Mutating a nanobody against a UPF0033 domain-containing protein

The target is a UPF0033 domain-containing protein from candidate division MSBL1: MSEKASEDKKSIDATGYVCPYPAMLALDALKKLPAGGVLEVTVDNPPSVENIPHKVESKGYKVEKVDEIGEKLWKITIRKQAE

The starting nanobody, numbered sequentially along its chain, is: QVQLQESGGGLVQAGGSLRLSCAASGSLALYDILGWYRQAPGKQRELVAVIFAGIGNYADSVKGRFTISRDNAKNTVYLQMDSLRPEDTAVYYCNAMNYDDMDEEYWGQGTQVTVSS

Folding the sequences together gives this model.
């Protein structure tokens, strides 16, 4: 069972915040994340659904998906590449 | 371009209050995101508070205890810290940038806050 790769995952809750705080939280968490890790960011602020992907990808991180998990509730999955 | 200088740090007893100031050499009005970060010994730097469009946002660990504000007339950003705890002990840094260009950010040199139990 290959559990170690899936355990480099962090989740942060950015609901209840408005721009620019969700993007700042995501970038700060990505700086701390081990290479190859995954960050999940939950937001309820619609502009964050576009702004976070643009900001994190400009820094070299890869957005793997954006899921709408409820009304005005999204989960953005971001990978910190090993390289 | 702006140079930032923090002040107001020091030693305070748990439960006490402290007000940090961040003075700018240039106009702070040119920057729409002003924030405070902190770094405790042996830990990574963390975002504490940010003010944007007159609205403050805070890390969960300081909500209800810390308040960020800006005073354009004095060209200064403040962090009011109430109900201080030993875990608030850190070097506090102020930061300025613009939302449209988060690559251009400016940092102060930091001010030490020590909270004794």
């Amino acid at each position: 069972m290959s559990e170690k790769a899936s355990e480099d995952k962090k989740s942060i809750d950015a609901t209840g915040y408005v721009c620019p705080y969700p993007a700042m939280l995501a970038l700060d968490a990505l700086k701390k994340l081990p290479a190859g890790g995954v960050l999940e960011v939950t937001v309820d602020n619609p502009p964050s659904v576009e702004n976070i992907p643009h900001k994190v990808e400009s820094k070299g991180y890869k957005v793997e998906k954006v899921d709408e998990i409820g009304e005005k509730l999204w989960k953005i999955t971001i990978r910190k590449q090993a390289e | 371009q702006v140079q930032l200088q923090e002040s107001g740090g020091g030693l305070v007893q748990a439960g006490g209050s402290l007000r940090l100031s961040c003075a700018a050499s240039g106009s702070l009005a040119l920057y729409d995101i002003l924030g405070w970060y902190r770094q405790a010994p042996g830990k990574q730097r963390e975002l504490v508070a940010v003010i944007f469009a007159g609205i403050g946002n805070y890390a969960d660990s300081v909500k209800g205890r810390f308040t960020i504000s800006r005073d354009n007339a004095k060209n200064t950003v403040y962090l009011q810290m109430d109900s201080l705890r030993p875990e608030d002990t850190a070097v506090y840094y102020c930061n300025a940038m613009n939302y449209d260009d988060m690559d251009e950010e400016y940092w102060g040199q930091g001010t030490q806050v020590t909270v004794s139990s």

All structures and binding effects here are computed rather than measured, and could be mistaken.

The first mutant combines N57->R in CDR2 with Y99->D and D100->E in CDR3. In the starting design, our first reference, N57 lies against the target's Y17 and Y21. Y99 packs on the target's C19, P20 and K55 and hydrogen bonds to K55 through its backbone, while D100 only grazes that lysine. Predicted binding is diminished, and no reliable pose emerges. Losing the ring at 99 may cost more than an acid near a lysine can repay, though any of the three mutations could be responsible.

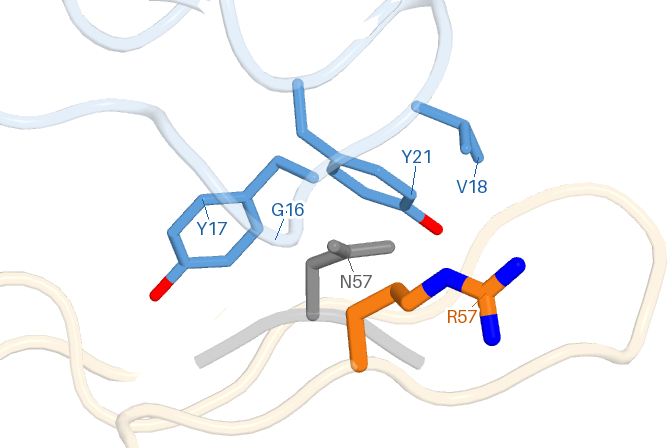
N57->R beside the target's Y17, V18 and Y21, with the old side chain gray, the new one orange and target residues blue. Only one of the repeated predictions is pictured each time, with dashes for its possible hydrogen bonds; a bond that most other predictions lack is treated as absent in the text.

Next come F52->L in CDR2 and Y99->V, replacing two rings that both rest on the target's C19 and P20. The pair is a predicted loss for binding, with no dependable placement on the target. Both new residues are hydrophobic, so greasiness alone seems insufficient. Flat rings often stack well against proline.

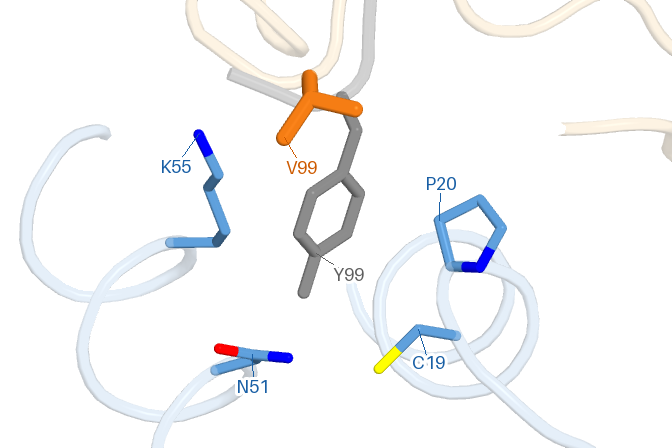
Y99->V with the target's C19, P20, N51 and K55.

D103->S alters a CDR3 residue that forms a salt bridge with the target's K59. This mutant is expected to keep roughly the affinity of the reference, which stays in place. Serine hardly reaches the lysine, so the bridge appears to be worth little, as is common for charge pairs exposed to water.

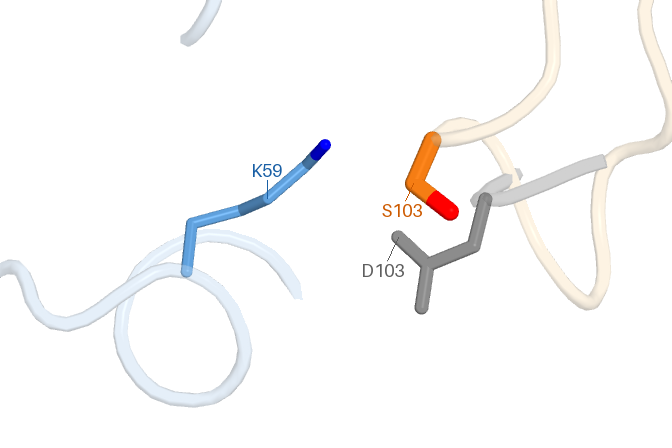
D103->S with the target's K59.

Y99->L and D103->E, which change the ring on the target's C19, P20 and K55 and the acid paired with its K59, are evaluated together. The computed call is unfavorable, and the pose is uncertain. Since position 103 has just tolerated serine, suspicion falls on the leucine, which lacks tyrosine's broad face.

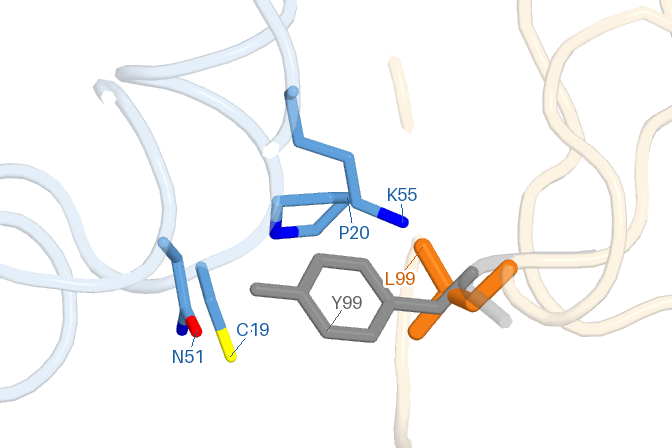
Y99->L, laid onto the reference pose, with the target's C19, P20, N51 and K55.

Y58->F removes a hydroxyl from a CDR2 residue whose backbone hydrogen bonds to the target's Y17 and Y21. The binder bearing it outperforms the reference in the prediction and becomes the new reference. F58 keeps only the bond to Y17, while the binder's M102 gains a backbone hydrogen bond to the target's K59. The binder may settle a little differently, but these contacts do not clearly explain the gain.

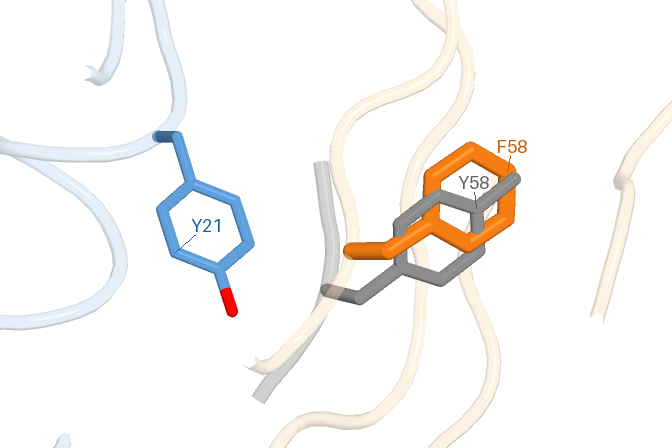
Y58->F with the target's Y21.

V50->N and F52->L change neighbors in CDR2, where V50 touches the target's Y21 and M24 and F52 covers its C19 and P20. Their predicted effect on binding is unfavorable, and the model cannot place the mutant with confidence. A polar amide on a nonpolar patch and the loss of a ring are both plausible causes.

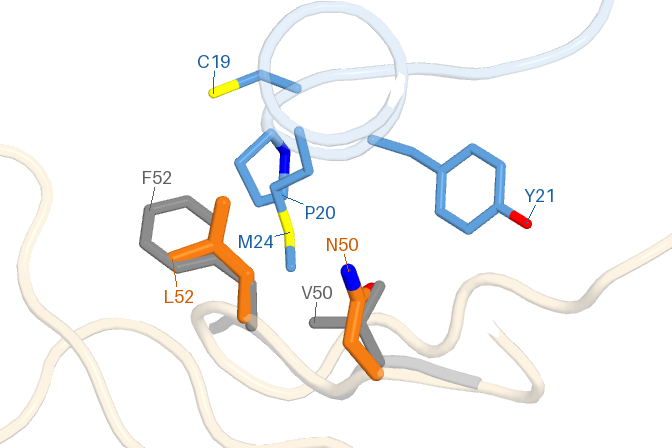
F52->L and V50->N, laid onto the reference pose, with the target's C19, P20, Y21 and M24.

Here F52->L is examined alone, at the contact with the target's C19 and P20. Predicted binding is greatly diminished, again without a trustworthy pose. This mutation is thus enough to do harm by itself, probably because leucine cannot reproduce the ring's flat fit.

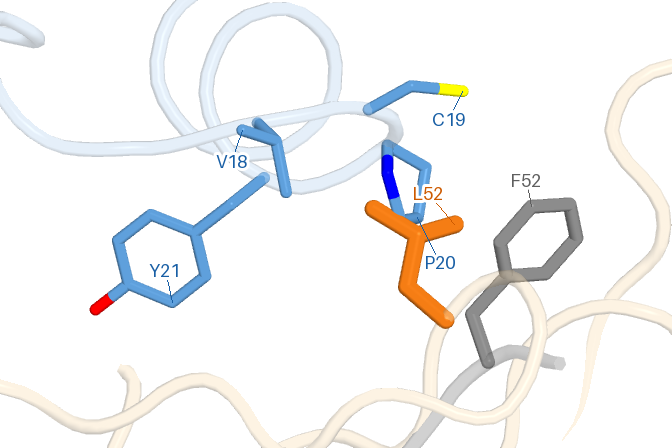
F52->L, laid onto the reference pose, with the target's V18, C19, P20 and Y21.

The next mutant carries V50->L, F52->P and D103->T. The original residues contact the target's Y21 and M24, its C19 and P20, and its K59, respectively. The combination is a large computed loss, and no convincing complex forms. Proline removes the ring and may distort CDR2, and leucine may crowd position 50, but their shares cannot be separated.

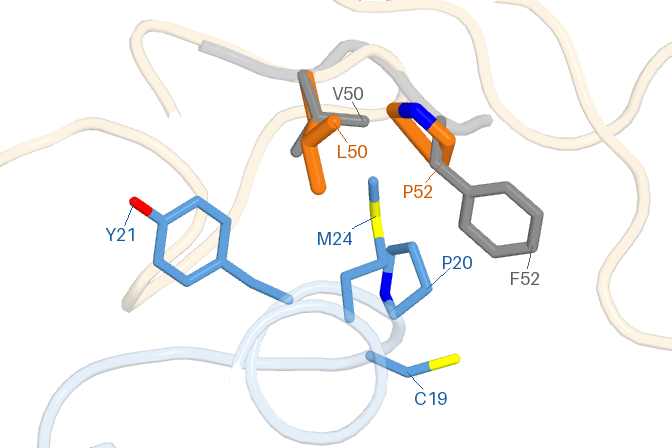
V50->L and F52->P, laid onto the reference pose, with the target's C19, P20, Y21 and M24.

F52->I puts a beta-branched side chain in place of the ring on the target's C19 and P20. This mutant is expected to lose much of its affinity, and its pose is unresolved. With leucine and isoleucine each faring badly alone, the site seems to need an aromatic shape.

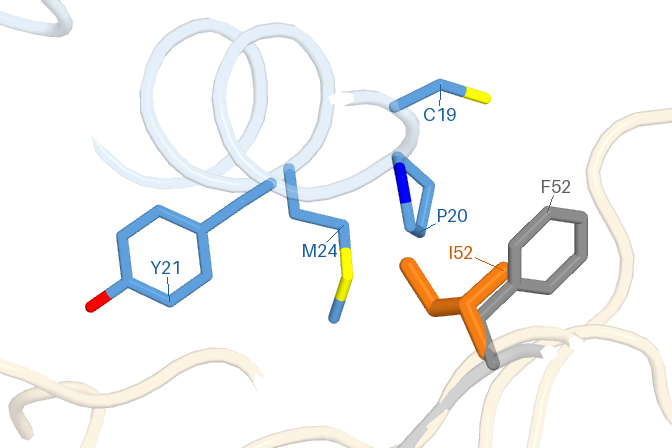
F52->I, laid onto the reference pose, with the target's C19, P20, Y21 and M24.

Y99->E and D103->E are evaluated as a pair. In the current reference, Y99 adds a hydrogen bond with the target's N51 to its contacts with C19, P20 and K55, and D103 pairs with the target's K59. The predicted call is unfavorable, with no settled pose. Although lysines are nearby, glutamate at 99 probably makes a poor cover for nonpolar C19 and P20.

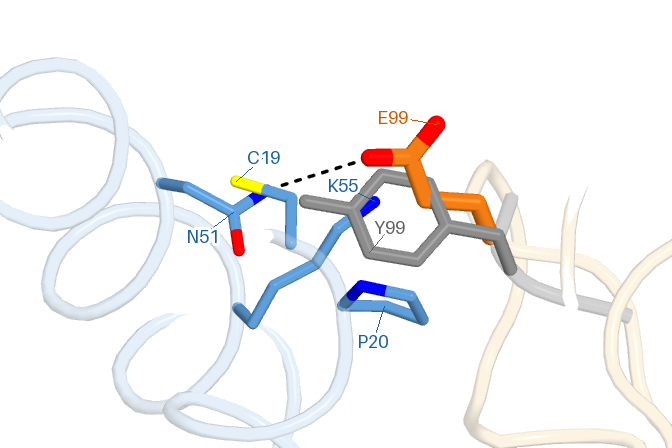
Y99->E with the target's C19, P20, N51 and K55.

I33->Q changes a CDR1 residue that packs against the target's P20 and M24. The binder bearing it falls far short of the reference in the prediction and cannot be positioned reliably. Burying an amide here would likely strip it of water without offering hydrogen bonds in return.

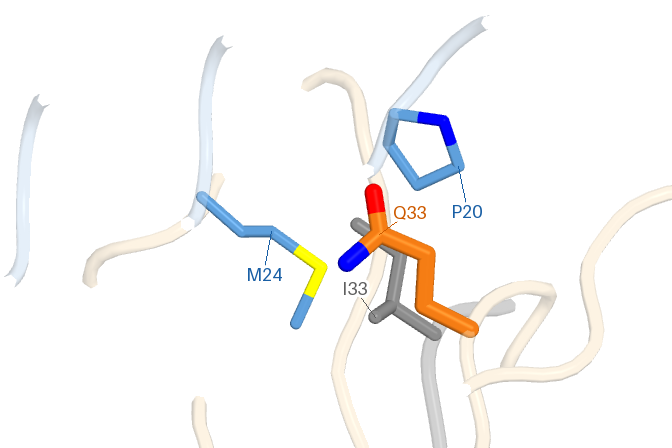
I33->Q with the target's P20 and M24.

A53->R, A59->G and Y99->W arrive together. The binder's A53 has no lasting target contact, its A59 hydrogen bonds through the backbone to the target's Y21, and Y99 sits among the target's C19, P20, N51 and K55. The computed effect on binding is favorable, and this mutant becomes the reference. R53 still makes no steady contact, and G59 keeps the backbone bond. W99 gives up the hydrogen bond to N51 but packs on that residue and on the target's A23, while retaining the other contacts. The larger ring is a likely contributor, though it is not tested alone.

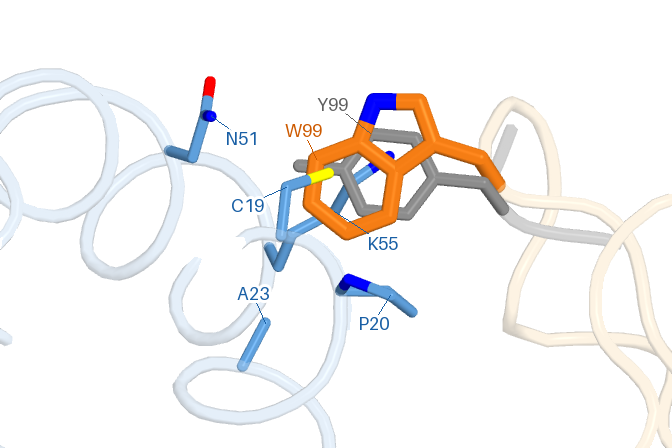
Y99->W with the target's C19, P20, A23, N51 and K55.

Here I33->V is examined, shortening by one carbon the side chain on the target's P20 and M24. Modelled binding is diminished. Valine touches the same two residues but presumably fills the space less fully. Together with the glutamine result, this suggests that both size and nonpolar character matter.

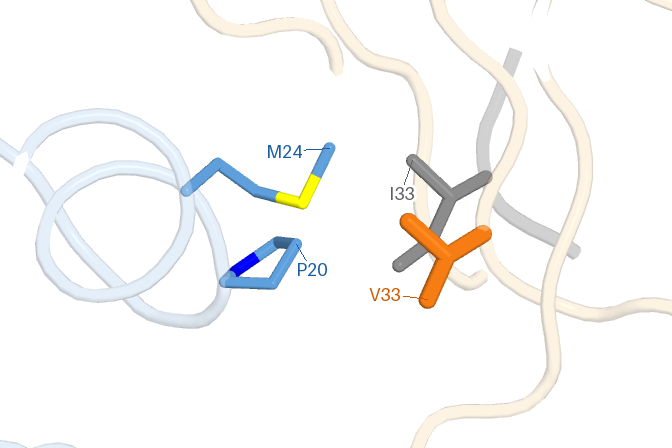
I33->V with the target's P20 and M24.

V50->F enlarges the side chain lying against the target's Y21 and M24. It is a large predicted loss for binding and leaves no credible pose. The ring probably does not fit where the compact valine does.

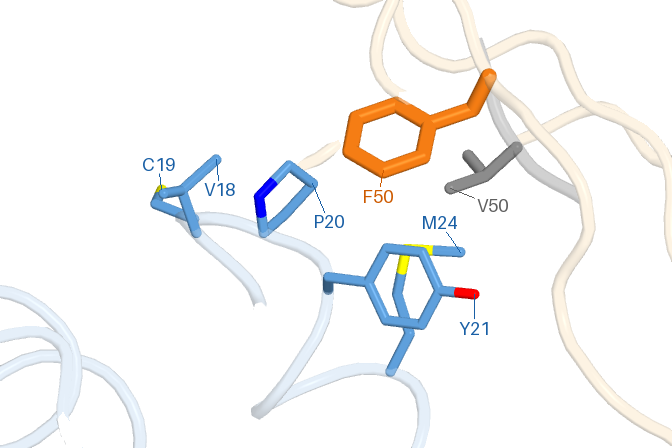
V50->F with the target's V18, C19, P20, Y21 and M24.

N57->Q is paired with M97->L in CDR3. In this reference, N57 packs only on the target's Y21, and M97 just brushes its M24. The mutant is expected to gain a great deal of affinity and takes over as the reference. Q57 packs on the target's Y17, V18 and Y21 and hydrogen bonds to the backbone of V18 and C19. L97 has no steady contact, the binder's framework Y37 now meets the target's M24, and the bond from the binder's M102 to K59 disappears. Glutamine's extra carbon plausibly brings its amide within reach of the target's loop, although L97 may help indirectly.

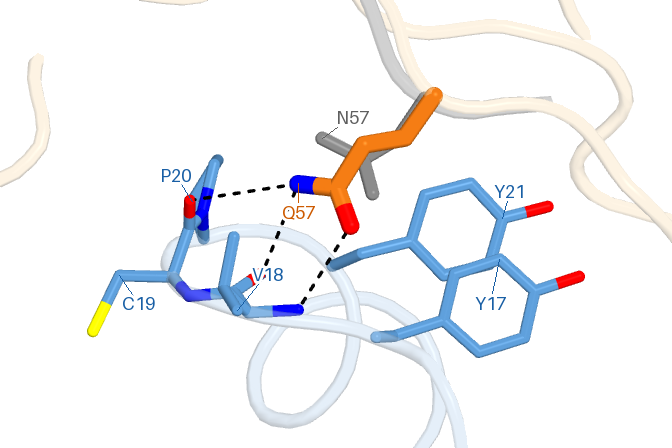
N57->Q with the target's Y17, V18, C19, P20 and Y21.

D103->E lengthens the acid that forms a salt bridge with the target's K59. Evaluated alone, it receives a neutral call in the prediction, so the reference is unchanged. Glutamate rests against the lysine without forming the bridge, which again suggests that this charge pair is dispensable.

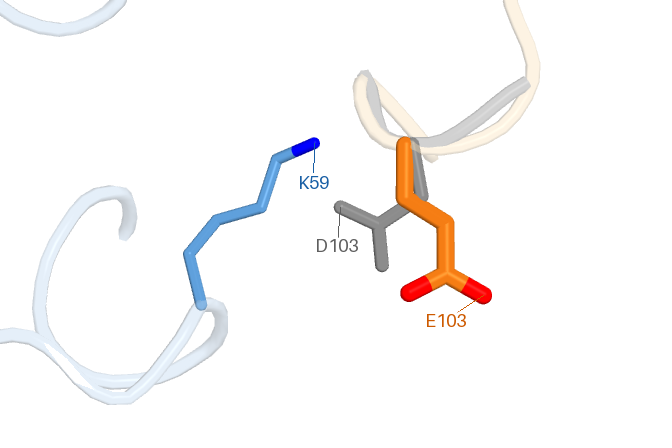
D103->E with the target's K59.

The best design overall carries A53->R, N57->Q, Y58->F, A59->G, M97->L and Y99->W. It is predicted to bind far better than the start, with a confidently modelled interface: QVQLQESGGGLVQAGGSLRLSCAASGSLALYDILGWYRQAPGKQRELVAVIFRGIGQFGDSVKGRFTISRDNAKNTVYLQMDSLRPEDTAVYYCNALNWDDMDEEYWGQGTQVTVSS

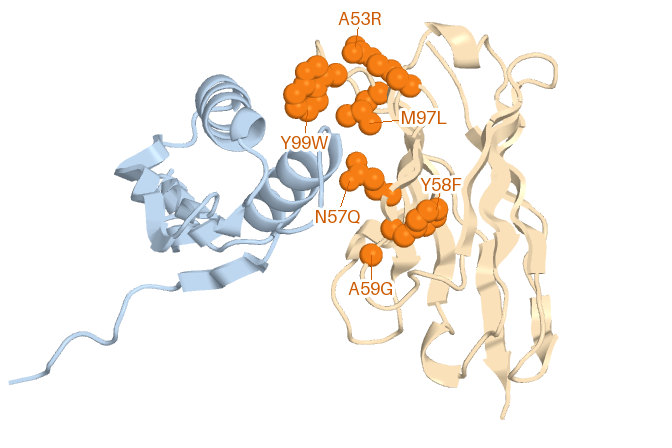
The final complex, with the target pale blue, the binder pale orange and side chains that differ from the start as orange spheres.

Against this target, the predictions favor closely fitted nonpolar side chains over the patch formed by its C19, P20, Y21 and M24. On the binder, that means isoleucine at 33, compact valine at 50, phenylalanine at 52 and a large aromatic at 99, with tryptophan in the best design. They also favor phenylalanine over tyrosine at 58 and, alongside L97, glutamine at 57 to hydrogen bond with the target's loop backbone.

The binder's R45, D103 and E105 form modelled salt bridges with the target's D28, K59 and K31, respectively, but only D103 is tested, and it tolerates serine or glutamate. The predictions argue against a smaller or polar residue at 33, a bulky ring at 50, and giving up the aromatic at 52 or 99.